The target was a STAS domain-containing protein from Hymenobacter.

Target sequence: MPAQTLTIQFGGPPTNQGISVRGTCTTAEEAQCLQEALAKAIARGSDTLWVDCQQLRSVSYVGQQAIFQAEQQARLAHLIIYWCGMSSALIQELSATGLYLLLRSLPATRYQGPESVRQGRATVFEC

Starting nanobody, numbered sequentially rather than by an antibody scheme: EVQLVESGGGVVQPGGSLRLSCVASRIILSATLMAWYRQTPGNQRDWLATIESDGITEYADSVKGRFTVSRDNAKNTVYLQMNSLRPEDTALYYCRDEINMYWGQGTLVTVSS

Folding the sequences together gives this model.
């Protein structure tokens, strides 16, 4: 059921930036959108990127490829991505492909990015 | 396609004030994340201030308390009010659409006695 489309918000200064990812990342278009948002944040920031995953239900294989590519880009840029608040169902999904082992995952309570992003008040990223 | 045009730069004495403007075409500034940066010769562009779509602002420590970013939606314009200017504030000032990654052309601010 495509009732929960992918929604991405981006906010905060370059020194403490965040992205929220909500819904499901299922289609190639959604995966491309996710890849673009992550790539732009990585290109803008200096040290860290905070990703709020509390409302991220599922990520298909193409979306997982986007996440893997973002992690590779971040490593080249000497930037750390923190993936916060993944559900146990999502962790299982990412573990099945081995992707989870490559991610710095934190509980939602450890999110240190902008509150506007976590609260849904940040700018919606348009693809 | 998107154009950002800064203006309001000039020469001012230390302690003085200037207001910079950034007028946008082909985007709605209240629907994007806007920022001000500055650049001195031979250095990278430094982030100064950000204004979110909901109006929340953030500032670099070097300008906090002296600079204020604001937005006038009717004019599709973002402002940078610069008070208590110092010689180290001399730079080329840019606005940027952070979501679409567009830069303005810059406006020069010179602070000299």
């Amino acid at each position: 059921m495509p009732a929960q489309t992918l929604t991405i918000q981006f906010g905060g200064p370059p020194t403490n930036q965040g992205i929220s990812v909500r819904g499901t990342c299922t289609t190639a278009e959604e995966a491309q959108c996710l890849q673009e948002a992550l790539a732009k944040a990585i290109a803008r920031g200096s040290d860290t990127l905070w990703v709020d995953c509390q409302q991220l239900r599922s990520v298909s294989y193409v979306g997982q490829q986007a996440i893997f590519q973002a992690e590779q880009q971040a490593r080249l840029a000497h930037l750390i991505i923190y993936w916060c608040g993944m559900s146990s169902a999502l962790i299982q999904e990412l573990s099945a492909t081995g992707l989870y082992l490559l991610l710095r995952s934190l509980p939602a309570t450890r999110y240190q990015g902008p509150e506007s992003v976590r609260q849904g008040r940040a700018t919606v990223f348009e693809c | 396609e998107v154009q950002l045009v800064e203006s309001g730069g000039g020469v001012v004495q230390p302690g003085g004030s200037l207001r910079l403007s950034c007028v946008a075409s082909r985007i709605i500034l209240s629907a994007t994340l806007m920022a001000w940066y500055r650049q001195t010769p031979g250095n990278q562009r430094d982030w100064l201030a950000t204004i979110e779509s909901d109006g929340i602002t953030e500032y670099a420590d070097s300008v906090k308390g002296r600079f204020t970013v604001s937005r006038d939606n009717a004019k599709n314009t973002v402002y940078l009010q610069m008070n208590s200017l110092r010689p180290e504030d001399t730079a080329l000032y840019y606005c940027r659409d952070e979501i679409n990654m567009y830069w303005g052309q810059g406006t020069l601010v010179t602070v000299s006695s």

All effects on binding described here were estimated from computed structures, and none has been tested by experiment.

The first mutant combined E58K in the nanobody's CDR2 with E98Q in CDR3. In the starting design, which served as the parent, E58 rested against target P13, and E98 formed a salt bridge with target R44. The pair was computed to be unfavorable and was dropped. The mutant could not be placed reliably on the target, so its contacts were unknown. Removing the charge that paired with R44 was a plausible cost, although the lysine may also have contributed.

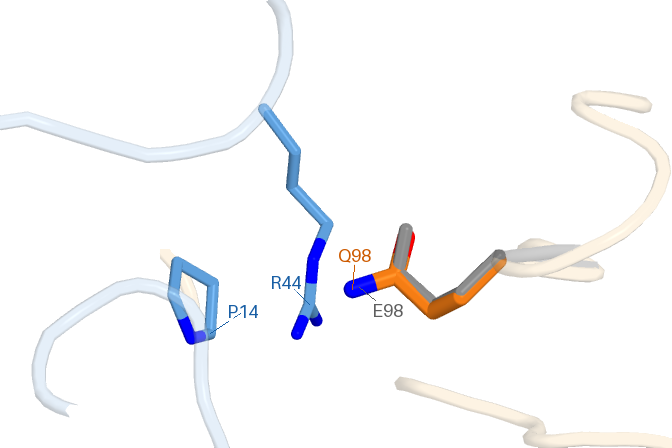
E98Q is shown near target P14 and R44 with the mutant laid onto the parent's pose, the old side chain in gray, the new one in orange and target residues in blue. These views use one predicted model apiece and draw its polar contacts as dashes; the text goes by what most predictions agree on, which may be fewer bonds.

Next came L33Y in CDR1 together with I56L in CDR2. The parent's L33 packed against target F10, while I56 only grazed target R121. This mutant was computed to be unfavorable, and no dependable binding pose emerged. Tyrosine may have been too bulky for the space beside F10, but its effect could not be separated from that of I56L.

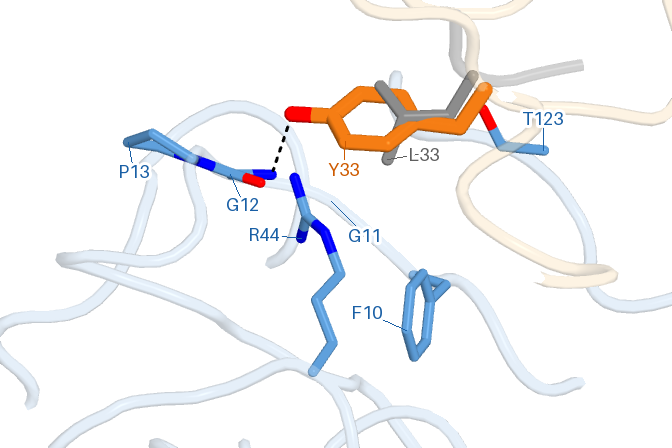
L33Y is shown among target F10, G11, G12, P13, R44 and T123.

S53T and I99D were then made together. Binder S53 had hydrogen-bonded to target T123, and I99 had lain against target F10, T123 and F125 while its backbone bonded to target K40. The computed effect was unfavorable, with the complex left uncertain. One reasonable inference was that aspartate, whose charge is costly to strip of water, suited the aromatic patch poorly, though the threonine could have shared the blame.

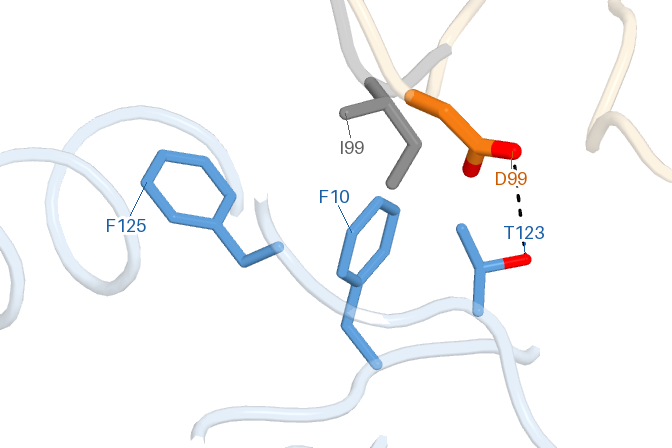
I99D is shown beside target F10, T123 and F125.

Another mutant paired L33I with S53T, changing the leucine on target F10 and the serine bonded to target T123. These substitutions were computed to be unfavorable. No trustworthy pose was available to explain why. Both looked conservative, but each introduced a branch at the beta carbon, and extra bulk so near the backbone may have been hard to accommodate.

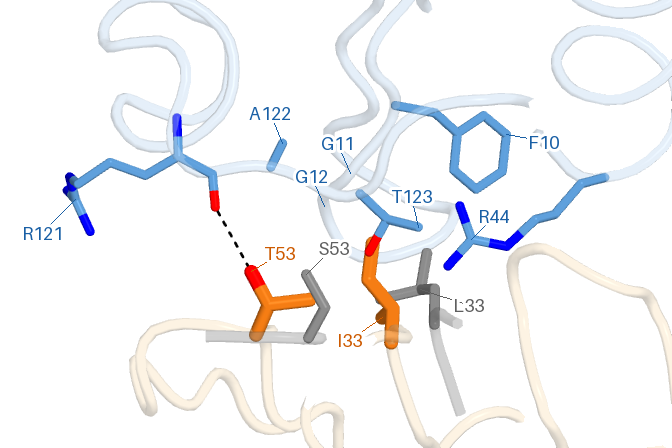
L33I and S53T are shown with nearby target residues, including F10, R121 and T123.

The single substitution E52L replaced a CDR2 glutamate that hydrogen-bonded to the backbone of target G12 and to target S116. Leucine was computed to be unfavorable here. Its placement remained unresolved, but a hydrocarbon side chain cannot accept hydrogen bonds, so the loss of those polar links was the likely cause.

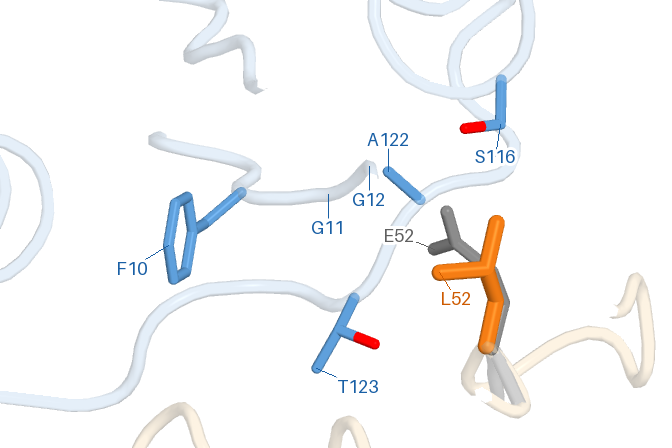
E52L is shown near target G11, G12 and S116, with the mutant superimposed on the parent's pose.

I99E, also made alone, altered the isoleucine lying on target F10, T123 and F125. The change was computed to be unfavorable and gave no convincing complex. Here the penalty belonged to a single position. Together with the earlier aspartate mutant, it suggested that this largely nonpolar patch tolerated a negative charge poorly.

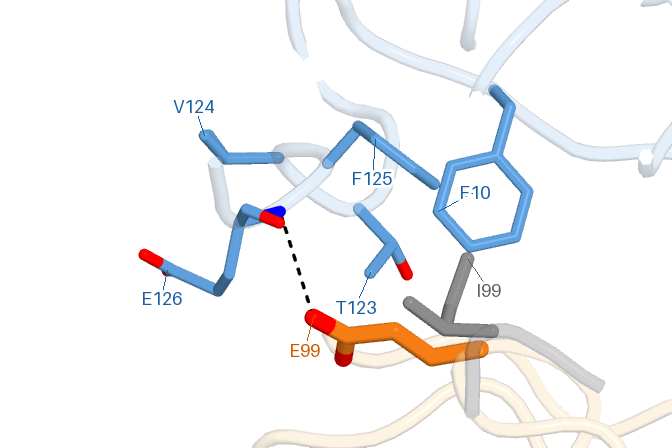
I99E is shown with target F10, T123, V124, F125 and E126.

T32S and E98D each trimmed a binder side chain by one carbon. T32 had made only glancing contact with target T123, whereas E98 had packed against target R44 and paired with its charge. The combination was computed to be neutral, so the parent was retained. S32 still brushed T123, and D98 preserved both the packing and the salt bridge. Elsewhere, binder W47 gained contact with target T15, and binder I99 lost its backbone bond to target K40. Apparently an acid of either length could serve R44.

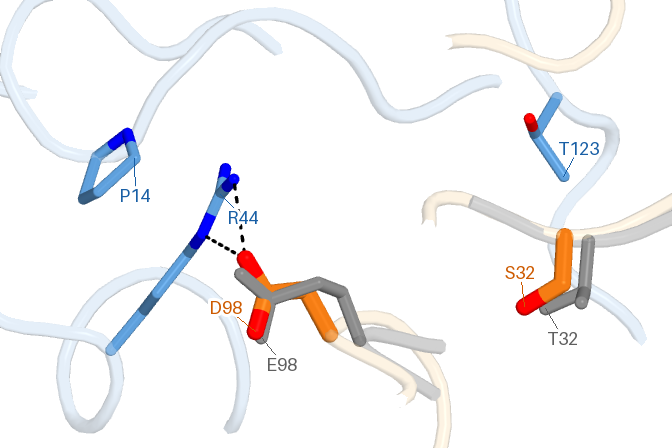
E98D and T32S are shown with target P14, R44 and T123.

With E58I, a hydrophobic residue took the place of the glutamate resting on target P13. Computed binding was essentially unchanged, and the substitution was not kept. Isoleucine lay against the same proline, which implied that binder position 58 offered a packing surface and had little need of its negative charge.

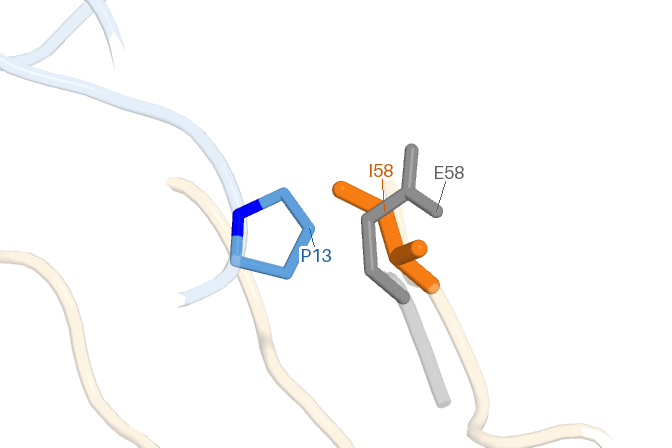
E58I is shown next to target P13.

L33Y was then combined with I99L. Both original residues touched target F10, and I99 also reached target T123 and F125. The result was computed to be unfavorable, with no well-defined binding mode. Since leucine kept position 99 nonpolar, crowding by the tyrosine was a natural suspicion, but either change could have disturbed the fit around F10.

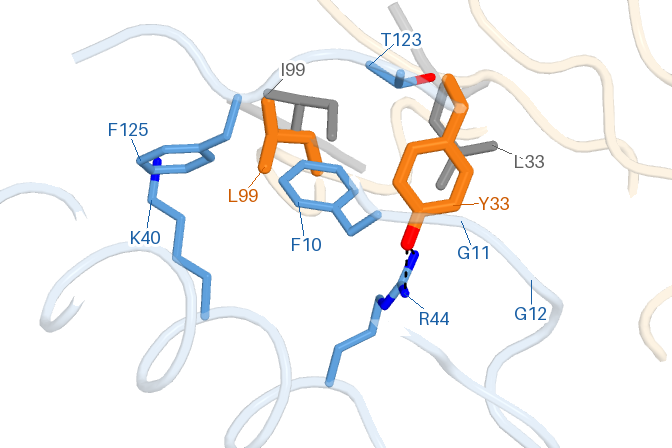
L33Y and I99L are shown with surrounding target residues, including F10, K40, T123 and F125.

The following mutant carried L33I and I56A, at the leucine packed against target F10 and the isoleucine skimming target R121. It too was computed to be unfavorable, and its contacts could not be assigned. L33I had now fared poorly with different partners, hinting that leucine's shape mattered as well as its hydrophobicity, although neither mutant isolated it.

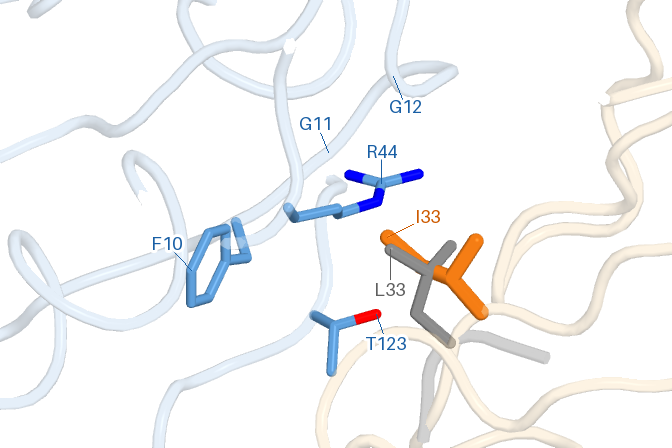
L33I is shown near target F10, G11, G12, R44 and T123.

L33G removed the side chain that met target F10, and the accompanying R96I replaced a CDR3 arginine at the edge of contact with target R44. Together they were computed to be unfavorable. The modeled complex was unreliable. Glycine would have given up packing and loosened the loop, while losing the arginine might have had a separate cost.

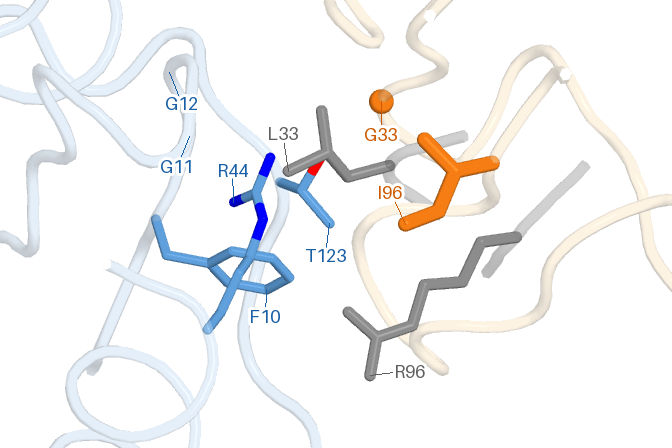
L33G and R96I are shown with target F10, G11, G12, R44 and T123.

S53Y and I56M both fell in CDR2, where S53 bonded to target T123 and I56 lightly touched target R121. This pair was computed to be unfavorable, leaving the starting design as the parent. Without a credible pose, the explanation was tentative: an aromatic ring may not have fitted where the small serine had been.

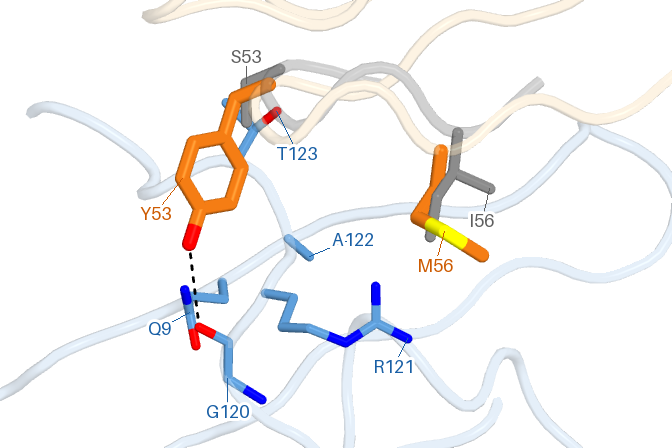
S53Y and I56M are shown near target Q9 and the stretch from G120 to T123.

A31N and I56T put polar residues at the margin of the interface, where binder A31 had just reached target T123 and I56 had just reached target R121. The mutant was computed to be favorable and became the parent. N31 and T56 remained in only faint contact with those residues, but binder E52 gained packing against target G11. Polar side chains may have suited the rim or let the loops settle differently. The direct contacts did not explain the gain, and neither substitution could be credited alone.

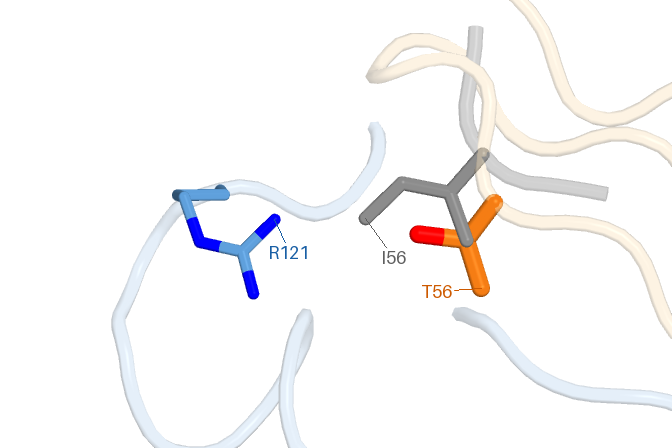
I56T is shown beside target R121.

On this new parent, T32N changed a CDR1 threonine that scarcely met target T123. Asparagine was computed to be favorable and was carried forward. Its own contact with T123 stayed marginal, but the backbone of binder L33 now hydrogen-bonded to that residue, and binder S53 bonded to the backbone of target R121. The benefit therefore seemed indirect, perhaps arising from a small shift in the loop that aligned nearby polar groups.

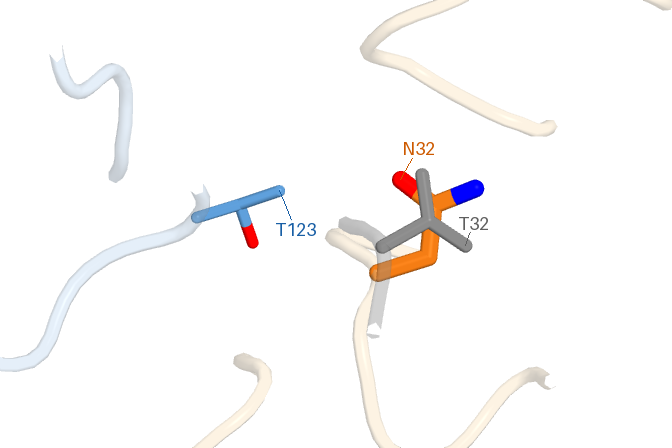
T32N is shown beside target T123.

S53G and E58Y were introduced next. In the parent, S53 bonded to the backbone of target R121, and E58 lay on target P13. The computed effect was strongly favorable, and both substitutions passed into the parent. Y58 covered target G12 as well as P13, while G53 merely brushed target T123. Binder N31 gained a backbone hydrogen bond to T123, and binder D54 lost its packing against R121. Aromatic rings often sit well on proline and on the exposed backbone at glycine, so tyrosine plausibly made fuller use of this surface. Glycine at binder position 53 may also have let the loops adjust, and the contributions could not be separated.

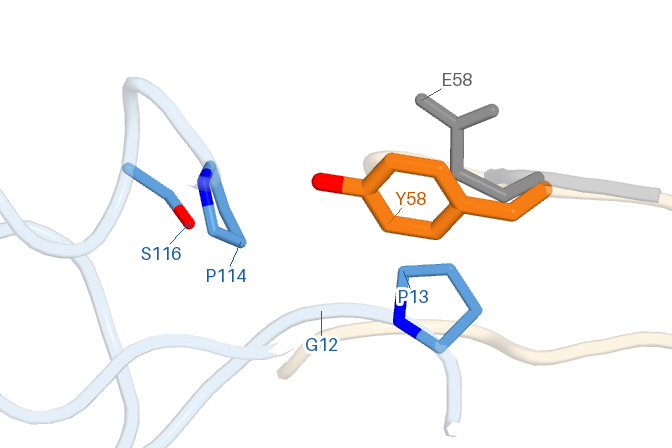
E58Y is shown with target G12, P13, P114 and S116.

I99S placed a small polar residue where isoleucine had contacted target F10, T123 and F125 and made a backbone bond to target K40. It was computed to be about neutral, and the parent kept I99. Serine retained only the packing against F10. Binder E98 exchanged its salt bridge to target R44 for a backbone hydrogen bond, binder M101 gained contact with R44, and binder W47 lost contact with target T15. Rearrangement of CDR3 may have offset the lost packing. Although the parent had changed in the meantime, this suggested that the earlier acids at position 99 had suffered more from their charge than from the absence of isoleucine.

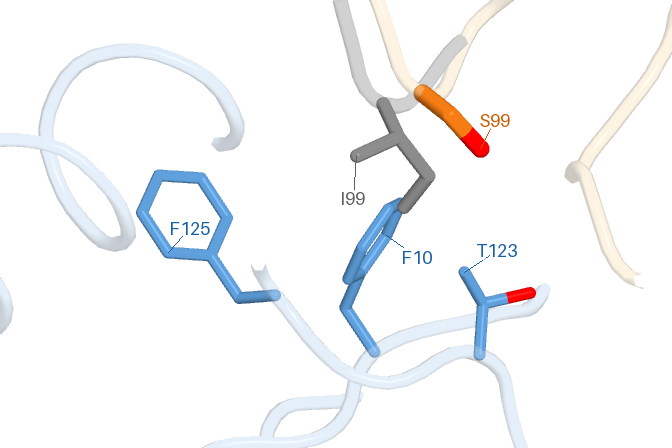
I99S is shown near target F10, T123 and F125.

T50Q and Y58F altered CDR2 residues that both lay against target P13, with Y58 also covering target G12. The pair was computed to be strongly unfavorable and was discarded. F58 kept the ring's contacts, and Q50 formed hydrogen bonds to the backbone of G12 and to target R44. However, binder N31 lost its backbone bond to target T123, binder L33 its packing against target G11, and binder W47 its contact with target T15. The longer glutamine may have made its new bonds at the expense of the wider fit, though a role for the missing tyrosine hydroxyl could not be excluded.

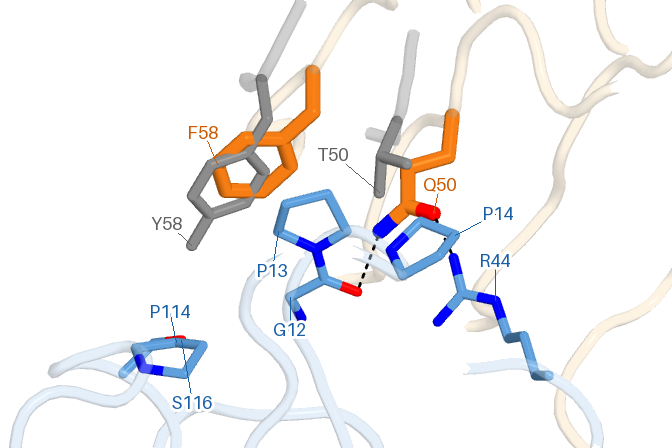
T50Q and Y58F are shown with target G12, P13, P14, R44, P114 and S116.

The best design overall carried A31N, T32N, S53G, I56T and E58Y. Its binding was computed to be far more favorable than that of the starting nanobody, and its interface was predicted with confidence.

Final sequence: EVQLVESGGGVVQPGGSLRLSCVASRIILSNNLMAWYRQTPGNQRDWLATIEGDGTTYYADSVKGRFTVSRDNAKNTVYLQMNSLRPEDTALYYCRDEINMYWGQGTLVTVSS

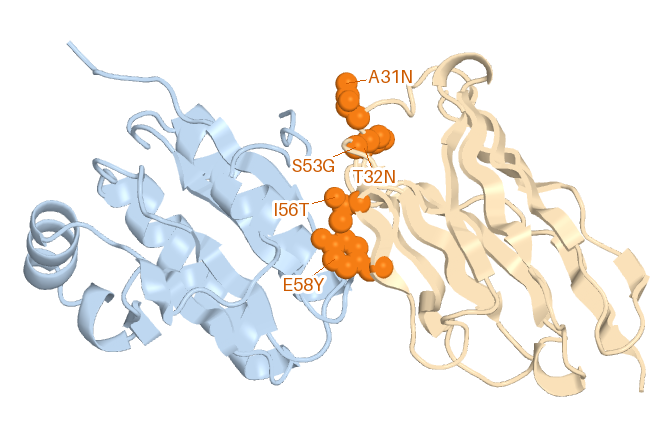
The whole final complex is shown with the target in pale blue, the binder in pale orange and the side chains that differ from the start as orange spheres.

Taken together, the predictions favored a binder that closely covered the target segment from F10 to T15. Binder L33 met F10 and G11, framework W47 lay along P13, P14 and T15, and T50 and Y58 gathered around P13. Leucine was the safest choice at position 33, since every replacement fared worse, though always alongside another substitution. Position 58 did not need an acid, and the largest predicted gain came from tyrosine there together with glycine at 53. Asparagine was favored at 32, as was the polar pairing of N31 and T56 at the rim.

The modeled polar contacts favored keeping binder E52 for target G12 and S116, and an acid of either length at 98 opposite target R44. Binder D54 paired with target R121 and binder M101 packed against target K40, but neither was varied. Facing target F10 and F125, position 99 accepted an uncharged isoleucine or serine. The predictions argued against an acid at 99 and leucine at 52 and, less certainly because the substitutions came in pairs, against branched or bulky residues at 53, E58K with E98Q, and T50Q with Y58F.